Q: What is the target, and where does the binder sit on it?

A: The target is limonene-1,2-epoxide hydrolase from Sphingomonadales, possibly a single domain of it. The site spans a strand, the helix that follows it, nearby loops and the C-terminal stretch. Every structure and outcome here is a computational prediction, and none comes from an assay.

Q: I have the target and an 88-residue minibinder to start from.

Target: MTPIETIEAFIAAWGEYDLEKIYSFMADDIEWTDIPLSTVRGIDQVRAKIAMFPGVEACGFETHHIAANGNVVLTERTDWFEMKGKRRTIRVMGTFELDEEGKIAKWRDYLDSAEFQREFGDLAGG

Starting design: SKYRFTDEQIEEILSIVREMFGDPELERAVLALIEVKAQYAPYYGFSLPYQVKLIYNYIVQYNKEKGREVSSEEKREELRRKLEAVAR

Here is the predicted structure of the unmutated complex.
Amino acid sequence: MTPIETIEAFIAAWGEYDLEKIYSFMADDIEWTDIPLSTVRGIDQVRAKIAMFPGVEACGFETHHIAANGNVVLTERTDWFEMKGKRRTIRVMGTFELDEEGKIAKWRDYLDSAEFQREFGDLAGG
Amino acid sequence: SKYRFTDEQIEEILSIVREMFGDPELERAVLALIEVKAQYAPYYGFSLPYQVKLIYNYIVQYNKEKGREVSSEEKREELRRKLEAVAR
Repeated sequence: MTPIETIEAFIAAWGEYDLEKIYSFMADDIEWTDIPLSTVRGIDQVRAKIAMFPGVEACGFETHHIAANGNVVLTERTDWFEMKGKRRTIRVMGTFELDEEGKIAKWRDYLDSAEFQREFGDLAGG
Repeated sequence: SKYRFTDEQIEEILSIVREMFGDPELERAVLALIEVKAQYAPYYGFSLPYQVKLIYNYIVQYNKEKGREVSSEEKREELRRKLEAVAR
């Protein structure tokens, strides 16, 4: 698969919320960053990050634009999640770096933390 | 801060997991959950009771996926009580 086709398939796996399929696209030593919120490294921490937001009823990454430069794929997206009876959205610019086996080695989403707080903050239970 | 477990509380949680399940992989995963949650504290806080609830749910689901039964209501209630006590 081309780098773009790989990321499109990865996004589709998120749309199915098929966690084992999602993990299958990731390098063992993946670095996944939400700027400025967090960085996780390795599949154990990826599982932990996903576990922070239990009760996803449905989700999808609406991709507005996608482009590649070699093994780096760039996306402009609106990600949405149905949780606790509400659809929550976050606009992101995402960068994916594939390794030589075609696995995602680095994933960075650049987002507005105030938007994240407004859309997801009620889930924190504070 | 009120959004972060102390080192003593973290060890208490890991000790509960170790004693009840004897599973080093689960212990490492629970530590990862605590550490990842802590990164969000500057942006919005997860209360310690809420974090305990997430840890409880994670442990139950983890054991279910391993084909292990944390399935007696008694064992689930014991886990819940011990974890909730840490956050008091």

How do they meet?

A: Mostly through the binder's second helix, which presents Leu33, Val36, Lys37, Gln39, Tyr40 and Tyr43. The next loop adds Tyr44 and Phe46, and the third helix adds Tyr50 and Leu54. Each edit is made to the incumbent, the best binder so far, and judged against it.

Q: What does p.Ala29Arg do?

A: Ala29, on the second helix, has no steady contact with the target. The design scores above the start and becomes the incumbent. Arg29 lies against the target's Arg47 despite their like charges. Binder Arg28 gains a salt bridge to target Asp44, binder Ala32 meets that same aspartate, and binder Val36 reaches target Gln45. The benefit may come from seating this whole stretch of helix more closely.

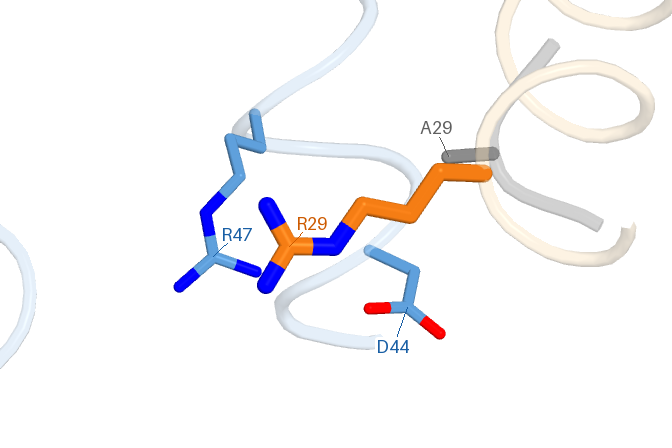
The p.Ala29Arg edit, with the old side chain in gray, the new one in orange, and target Asp44 and Arg47 in blue. Throughout, dashed lines are the polar contacts of just the one model drawn; the discussion ignores those that don't recur across predictions.

Q: And p.Tyr44Leu?

A: The binder's loop residue Tyr44 rests on target Phe116, Phe120 and Ala124. This design scores about level with the incumbent, so tyrosine stays. Leucine touches target Phe53, Phe116 and Phe120. Binder Tyr40 gains hydrogen bonds to target Asp34 and Lys49, while binder Tyr43 loses hold of target Pro36. An aliphatic side chain seems to serve this aromatic patch about as well as a ring.

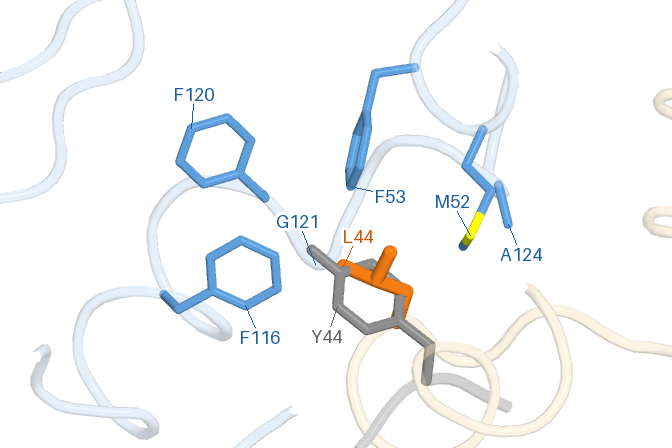
The p.Tyr44Leu edit, with target residues including Phe53, Phe116, Phe120 and Ala124.

Q: What about its neighbor, p.Gly45Pro?

A: Gly45 only grazes the target's Ala124. The design scores above the incumbent, and Pro45 is carried forward alongside Arg29. Proline merely brushes target Ala124 and Gly125, so contacts do not explain the gain. Its ring restricts the backbone, which may steady the loop holding the binder's Tyr44 and Phe46.

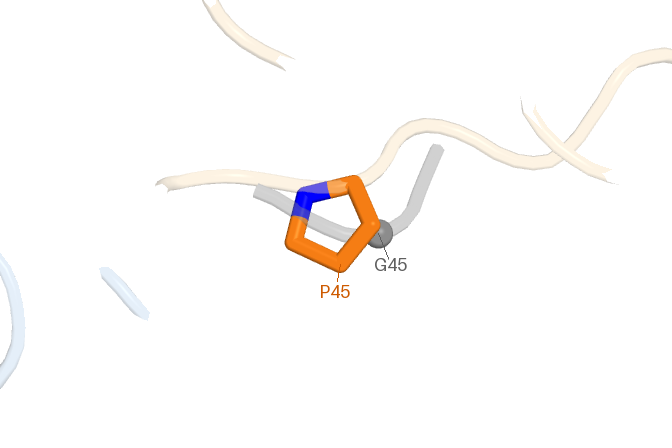
The p.Gly45Pro edit, with no target residue near enough to be drawn.

Q: How does p.Pro45Thr compare?

A: Pro45 sits at the fringe of target Ala124 and Gly125. With threonine, the design scores below the incumbent. The new residue skims target Ala124 and little else changes, which fits the idea that proline contributes through loop shape.

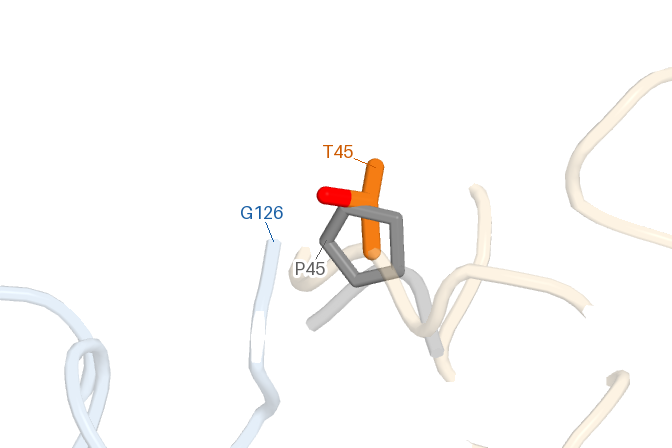
The p.Pro45Thr edit, shown with target Gly126.

Q: What happens with p.Ala32Asn?

A: Ala32, on the second helix, nestles against target Asp44 and Gln45. The design scores below the incumbent. Although larger, asparagine makes only glancing contact with those residues and target Ala48. A small methyl group probably fits better where the helices approach, and alanine also favors a helical backbone more than asparagine does.

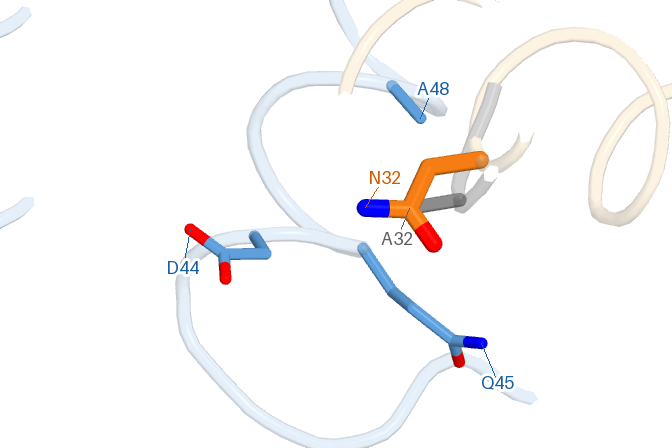
The p.Ala32Asn edit beside target Asp44, Gln45 and Ala48.

Q: And p.Arg28Trp, a turn earlier on that helix?

A: Arg28 forms the salt bridge with target Asp44. Tryptophan here scores below the incumbent. It hardly reaches the aspartate, and binder Ala32 loses its contact there too. A neutral ring apparently cannot make up for the missing charge pair.

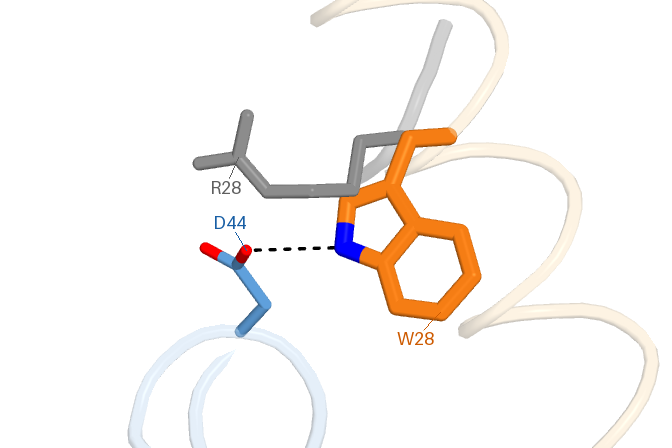
The p.Arg28Trp edit, shown with target Asp44.

Q: What does p.Tyr40Trp give?

A: Tyr40 lies against target Leu37, Ser38 and Met52, and hydrogen-bonds to the serine. The two designs score about the same, and the incumbent stays. Tryptophan keeps those interactions and extends to target Phe53 and Phe116. There seems to be room for a larger aromatic residue, though the added contact brings no clear advantage.

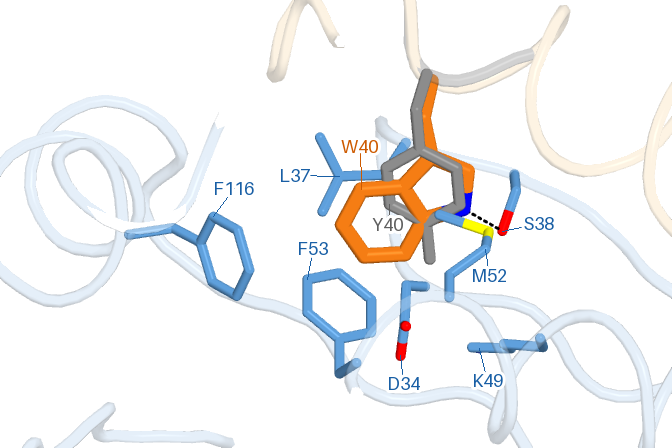
The p.Tyr40Trp edit, with target residues including Leu37, Ser38, Met52, Phe53 and Phe116.

Q: How about p.Val36Met?

A: Val36, on the second helix, is surrounded by target Val40, Gln45, Ala48 and Lys49. This design scores far below the incumbent. The binder can no longer be placed reliably on the target, so there are no new contacts to describe. A long, flexible methionine may not fit the space that compact valine occupies.

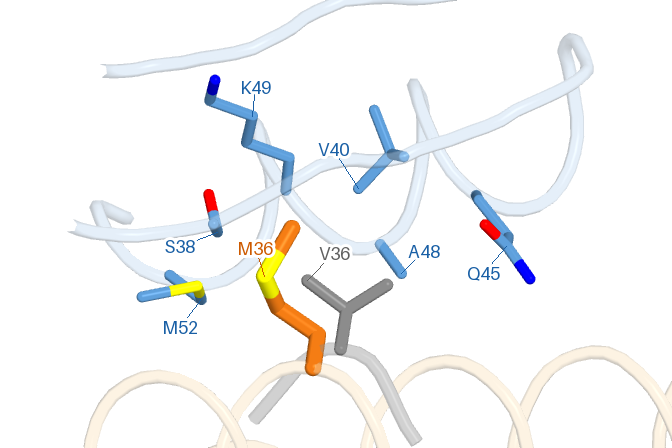
The p.Val36Met edit, with target residues including Val40, Gln45, Ala48 and Lys49.

Q: What about p.Ala32His?

A: The alanine contacts target Asp44 and Gln45. Replacing it gives a design that scores far below the incumbent. Histidine retains only target Gln45, and binder Val36 loses contact with target Gln45 and Ala48. The ring likely wedges the helices apart. Together with the asparagine result, this suggests little spare room at this position.

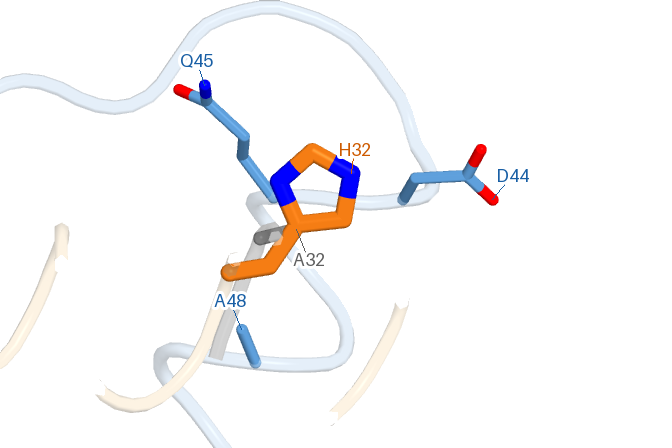
The p.Ala32His edit beside target Asp44, Gln45 and Ala48.

Q: On the third helix, what does p.Tyr58Arg do?

A: Tyr58 leans on target Ala51. The design scores below the incumbent. Arginine still touches that alanine, so the contacts offer no clear cause. A ring may cover this small nonpolar spot better than a flexible, charged chain.

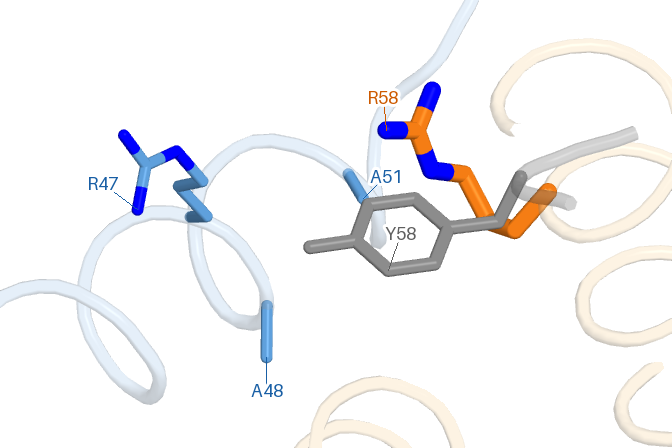
The p.Tyr58Arg edit, shown with target Arg47, Ala48 and Ala51.

Q: And p.Tyr44Ser?

A: In this incumbent, Tyr44 touches target Phe53, Phe116, Phe120, Gly121, Leu123 and Ala124, with a hydrogen bond to the Phe120 backbone. The serine design scores below it. Ser44 just skims target Ala124, although binder Tyr43 picks up target Ser113. Since leucine holds level in the earlier comparison, nonpolar bulk probably matters more here than a hydroxyl.

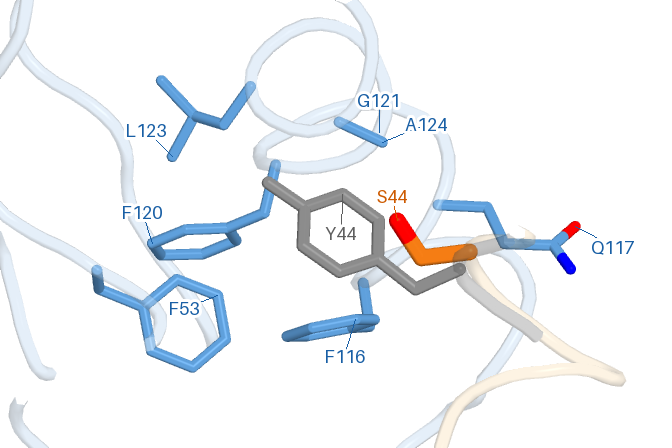
The p.Tyr44Ser edit, with target residues including Phe53, Phe116, Phe120 and Ala124.

Q: What comes of p.Val36Ala?

A: Valine fills the space among target Val40, Gln45, Ala48 and Lys49. The design scores far below the incumbent, and no dependable arrangement of the complex emerges. Alanine presumably leaves a gap. With both a longer and a shorter side chain faring badly, this position appears to demand a close match in size and shape.

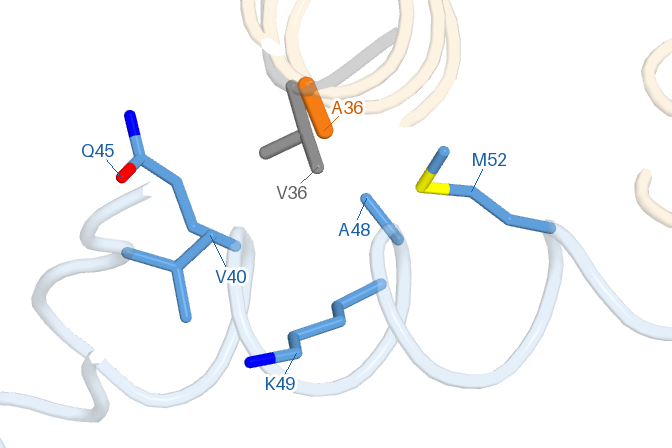
The p.Val36Ala edit among target Val40, Gln45, Ala48, Lys49 and Met52.

Q: What about reversing a charge with p.Arg29Asp?

A: Arg29 runs alongside the target's similarly positive Arg47. The reversal scores below the incumbent. Aspartate forms no salt bridge with that arginine and only grazes target Asp44, with which binder Ala32 loses contact. It may be too short to replace arginine's packing, and it brings negative charge toward an acidic residue.

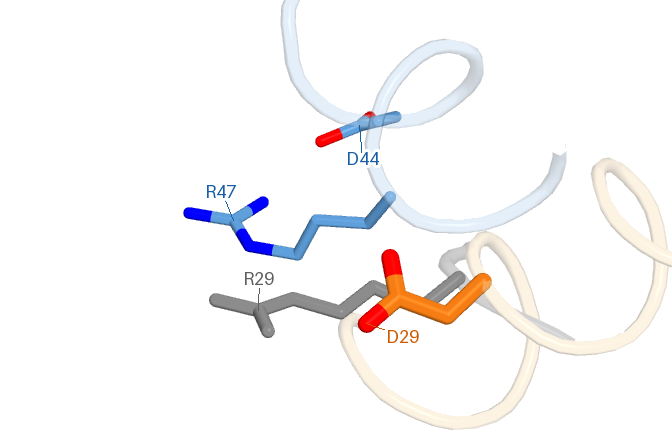
The p.Arg29Asp edit, shown with target Asp44 and Arg47.

Q: How does p.Lys37Met fare?

A: Lys37, on the second helix, rests against target Met52. This design scores far above the incumbent and replaces it, adding Met37 to Arg29 and Pro45. Methionine touches the same target residue, plausibly covering it without the cost of partly burying a charge.

The neighbors adjust too. Binder Gln39 gains a hydrogen bond to target Ser38, and binder Tyr43 trades packing against target Pro36 for a hydrogen bond to the target's Leu37 backbone. Binder Tyr40 meets target Lys49 but loses its bond to the Ser38 side chain, and binder Ala32 leaves target Gln45.

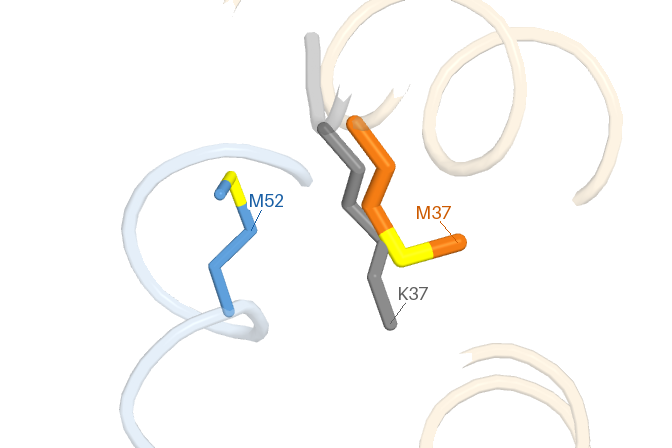
The p.Lys37Met edit beside target Met52.

Q: What does p.Arg28Ile do from there?

A: Arg28 still pairs with target Asp44. With isoleucine, the design scores below the incumbent. Ile28 scarcely contacts the aspartate, and binder Arg29 takes over the salt bridge. The new hydrogen bonds from binder Gln39 and Tyr43 disappear, so the substitute pairing may seat the helix less favorably.

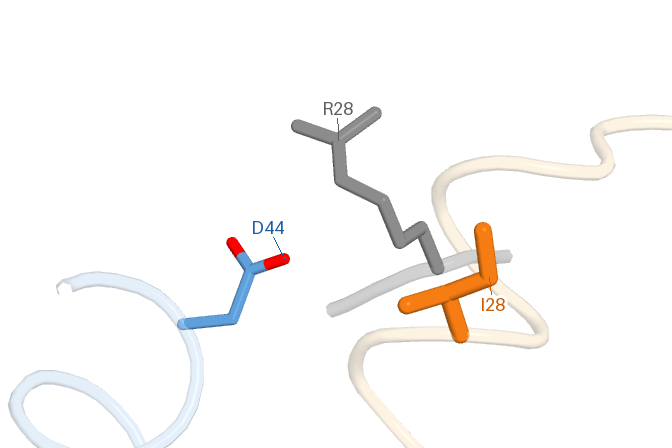
The p.Arg28Ile edit, shown with target Asp44.

Q: And p.Tyr58Arg, now with Met37 present?

A: Tyr58 again sits on target Ala51. This time the design scores far below the incumbent. Arginine loses that contact and lies near target Arg47, where repulsion is a likely penalty. Binder Gln39 and Tyr43 also lose their new hydrogen bonds. The same edit can carry a different cost in a different background.

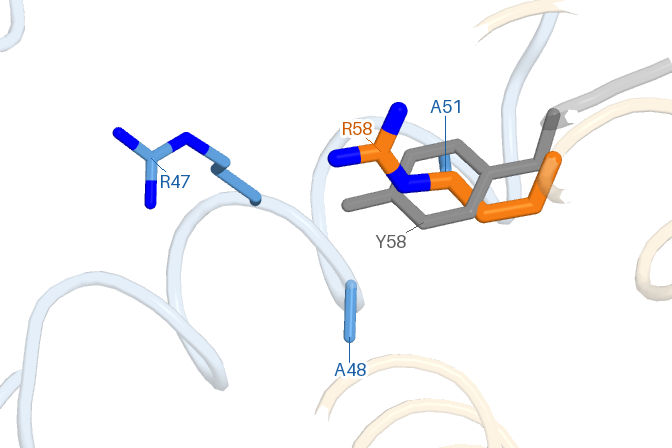
The p.Tyr58Arg edit, shown with target Arg47, Ala48 and Ala51.

Q: What about p.Tyr58Trp?

A: The tyrosine's partner is still target Ala51. Tryptophan scores below the incumbent. It keeps that contact and adds target Arg47, while binder Tyr44 gains target Phe120 and Ala124. However, binder Gln39 loses its hydrogen bond to target Ser38, as does binder Tyr43 to target Leu37. The larger ring may shift the binder at the expense of the strand contacts.

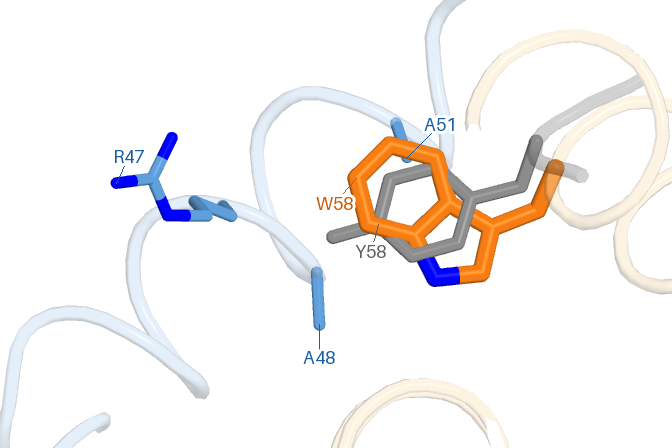
The p.Tyr58Trp edit beside target Arg47, Ala48 and Ala51.

Q: How does p.Arg29Asp behave in this background?

A: Arg29 continues to lie against target Arg47. The design scores far below the incumbent. Asp29 now sits close to target Asp44, which loses both its salt bridge with binder Arg28 and its contact with binder Ala32. Repulsion between the aspartates probably unsettles this end of the interface.

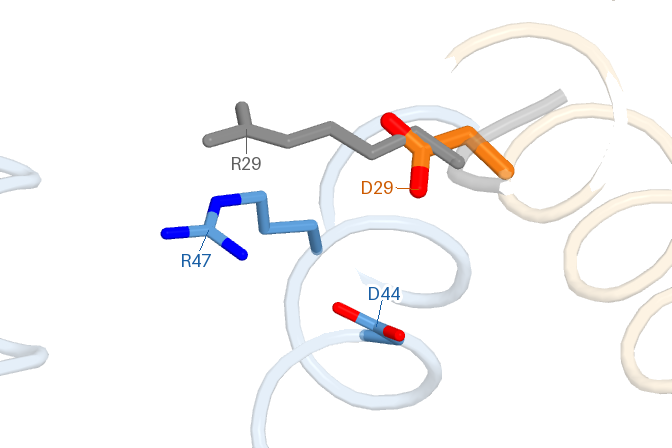
The p.Arg29Asp edit, shown with target Asp44 and Arg47.

Q: Which design is best overall?

A: The one carrying p.Ala29Arg/p.Lys37Met/p.Gly45Pro. It scores far above the start, and its interface is predicted with confidence.

Final design: SKYRFTDEQIEEILSIVREMFGDPELERRVLALIEVMAQYAPYYPFSLPYQVKLIYNYIVQYNKEKGREVSSEEKREELRRKLEAVAR

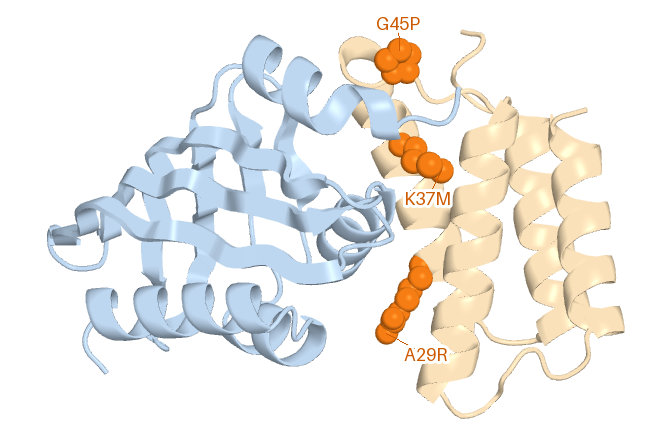
The whole final complex, with the target in pale blue, the binder in pale orange, and side chains that differ from the start as orange spheres.

Q: What does this target want from a binder?

A: The predictions favor a closely fitted helix, with small Ala32 against target Asp44, compact Val36 between the target's strand and helix, and nonpolar Met37 on target Met52. Along the target's strand, binder Gln39, Tyr40 and Tyr43 supply hydrogen bonds and packing, with tryptophan tolerated at position 40 in the design tried. At one end, the predictions favor binder Arg28 paired with target Asp44, and binder Arg29 beside target Arg47 despite the like charge.

In the binder's loop, they favor a sizable hydrophobic residue at 44, tyrosine or leucine, followed by proline. On its third helix, tyrosine at 58 suits target Ala51 better than arginine or tryptophan does. Binder Leu33, Phe46, Tyr50 and Leu54 also make contact, but no edit probes their preferences.

The predictions argue most strongly against resizing the binder's Val36, adding bulk at 32, placing aspartate at 29 or putting arginine at 58. They also disfavor removing the charge at 28 or shrinking 44 to serine.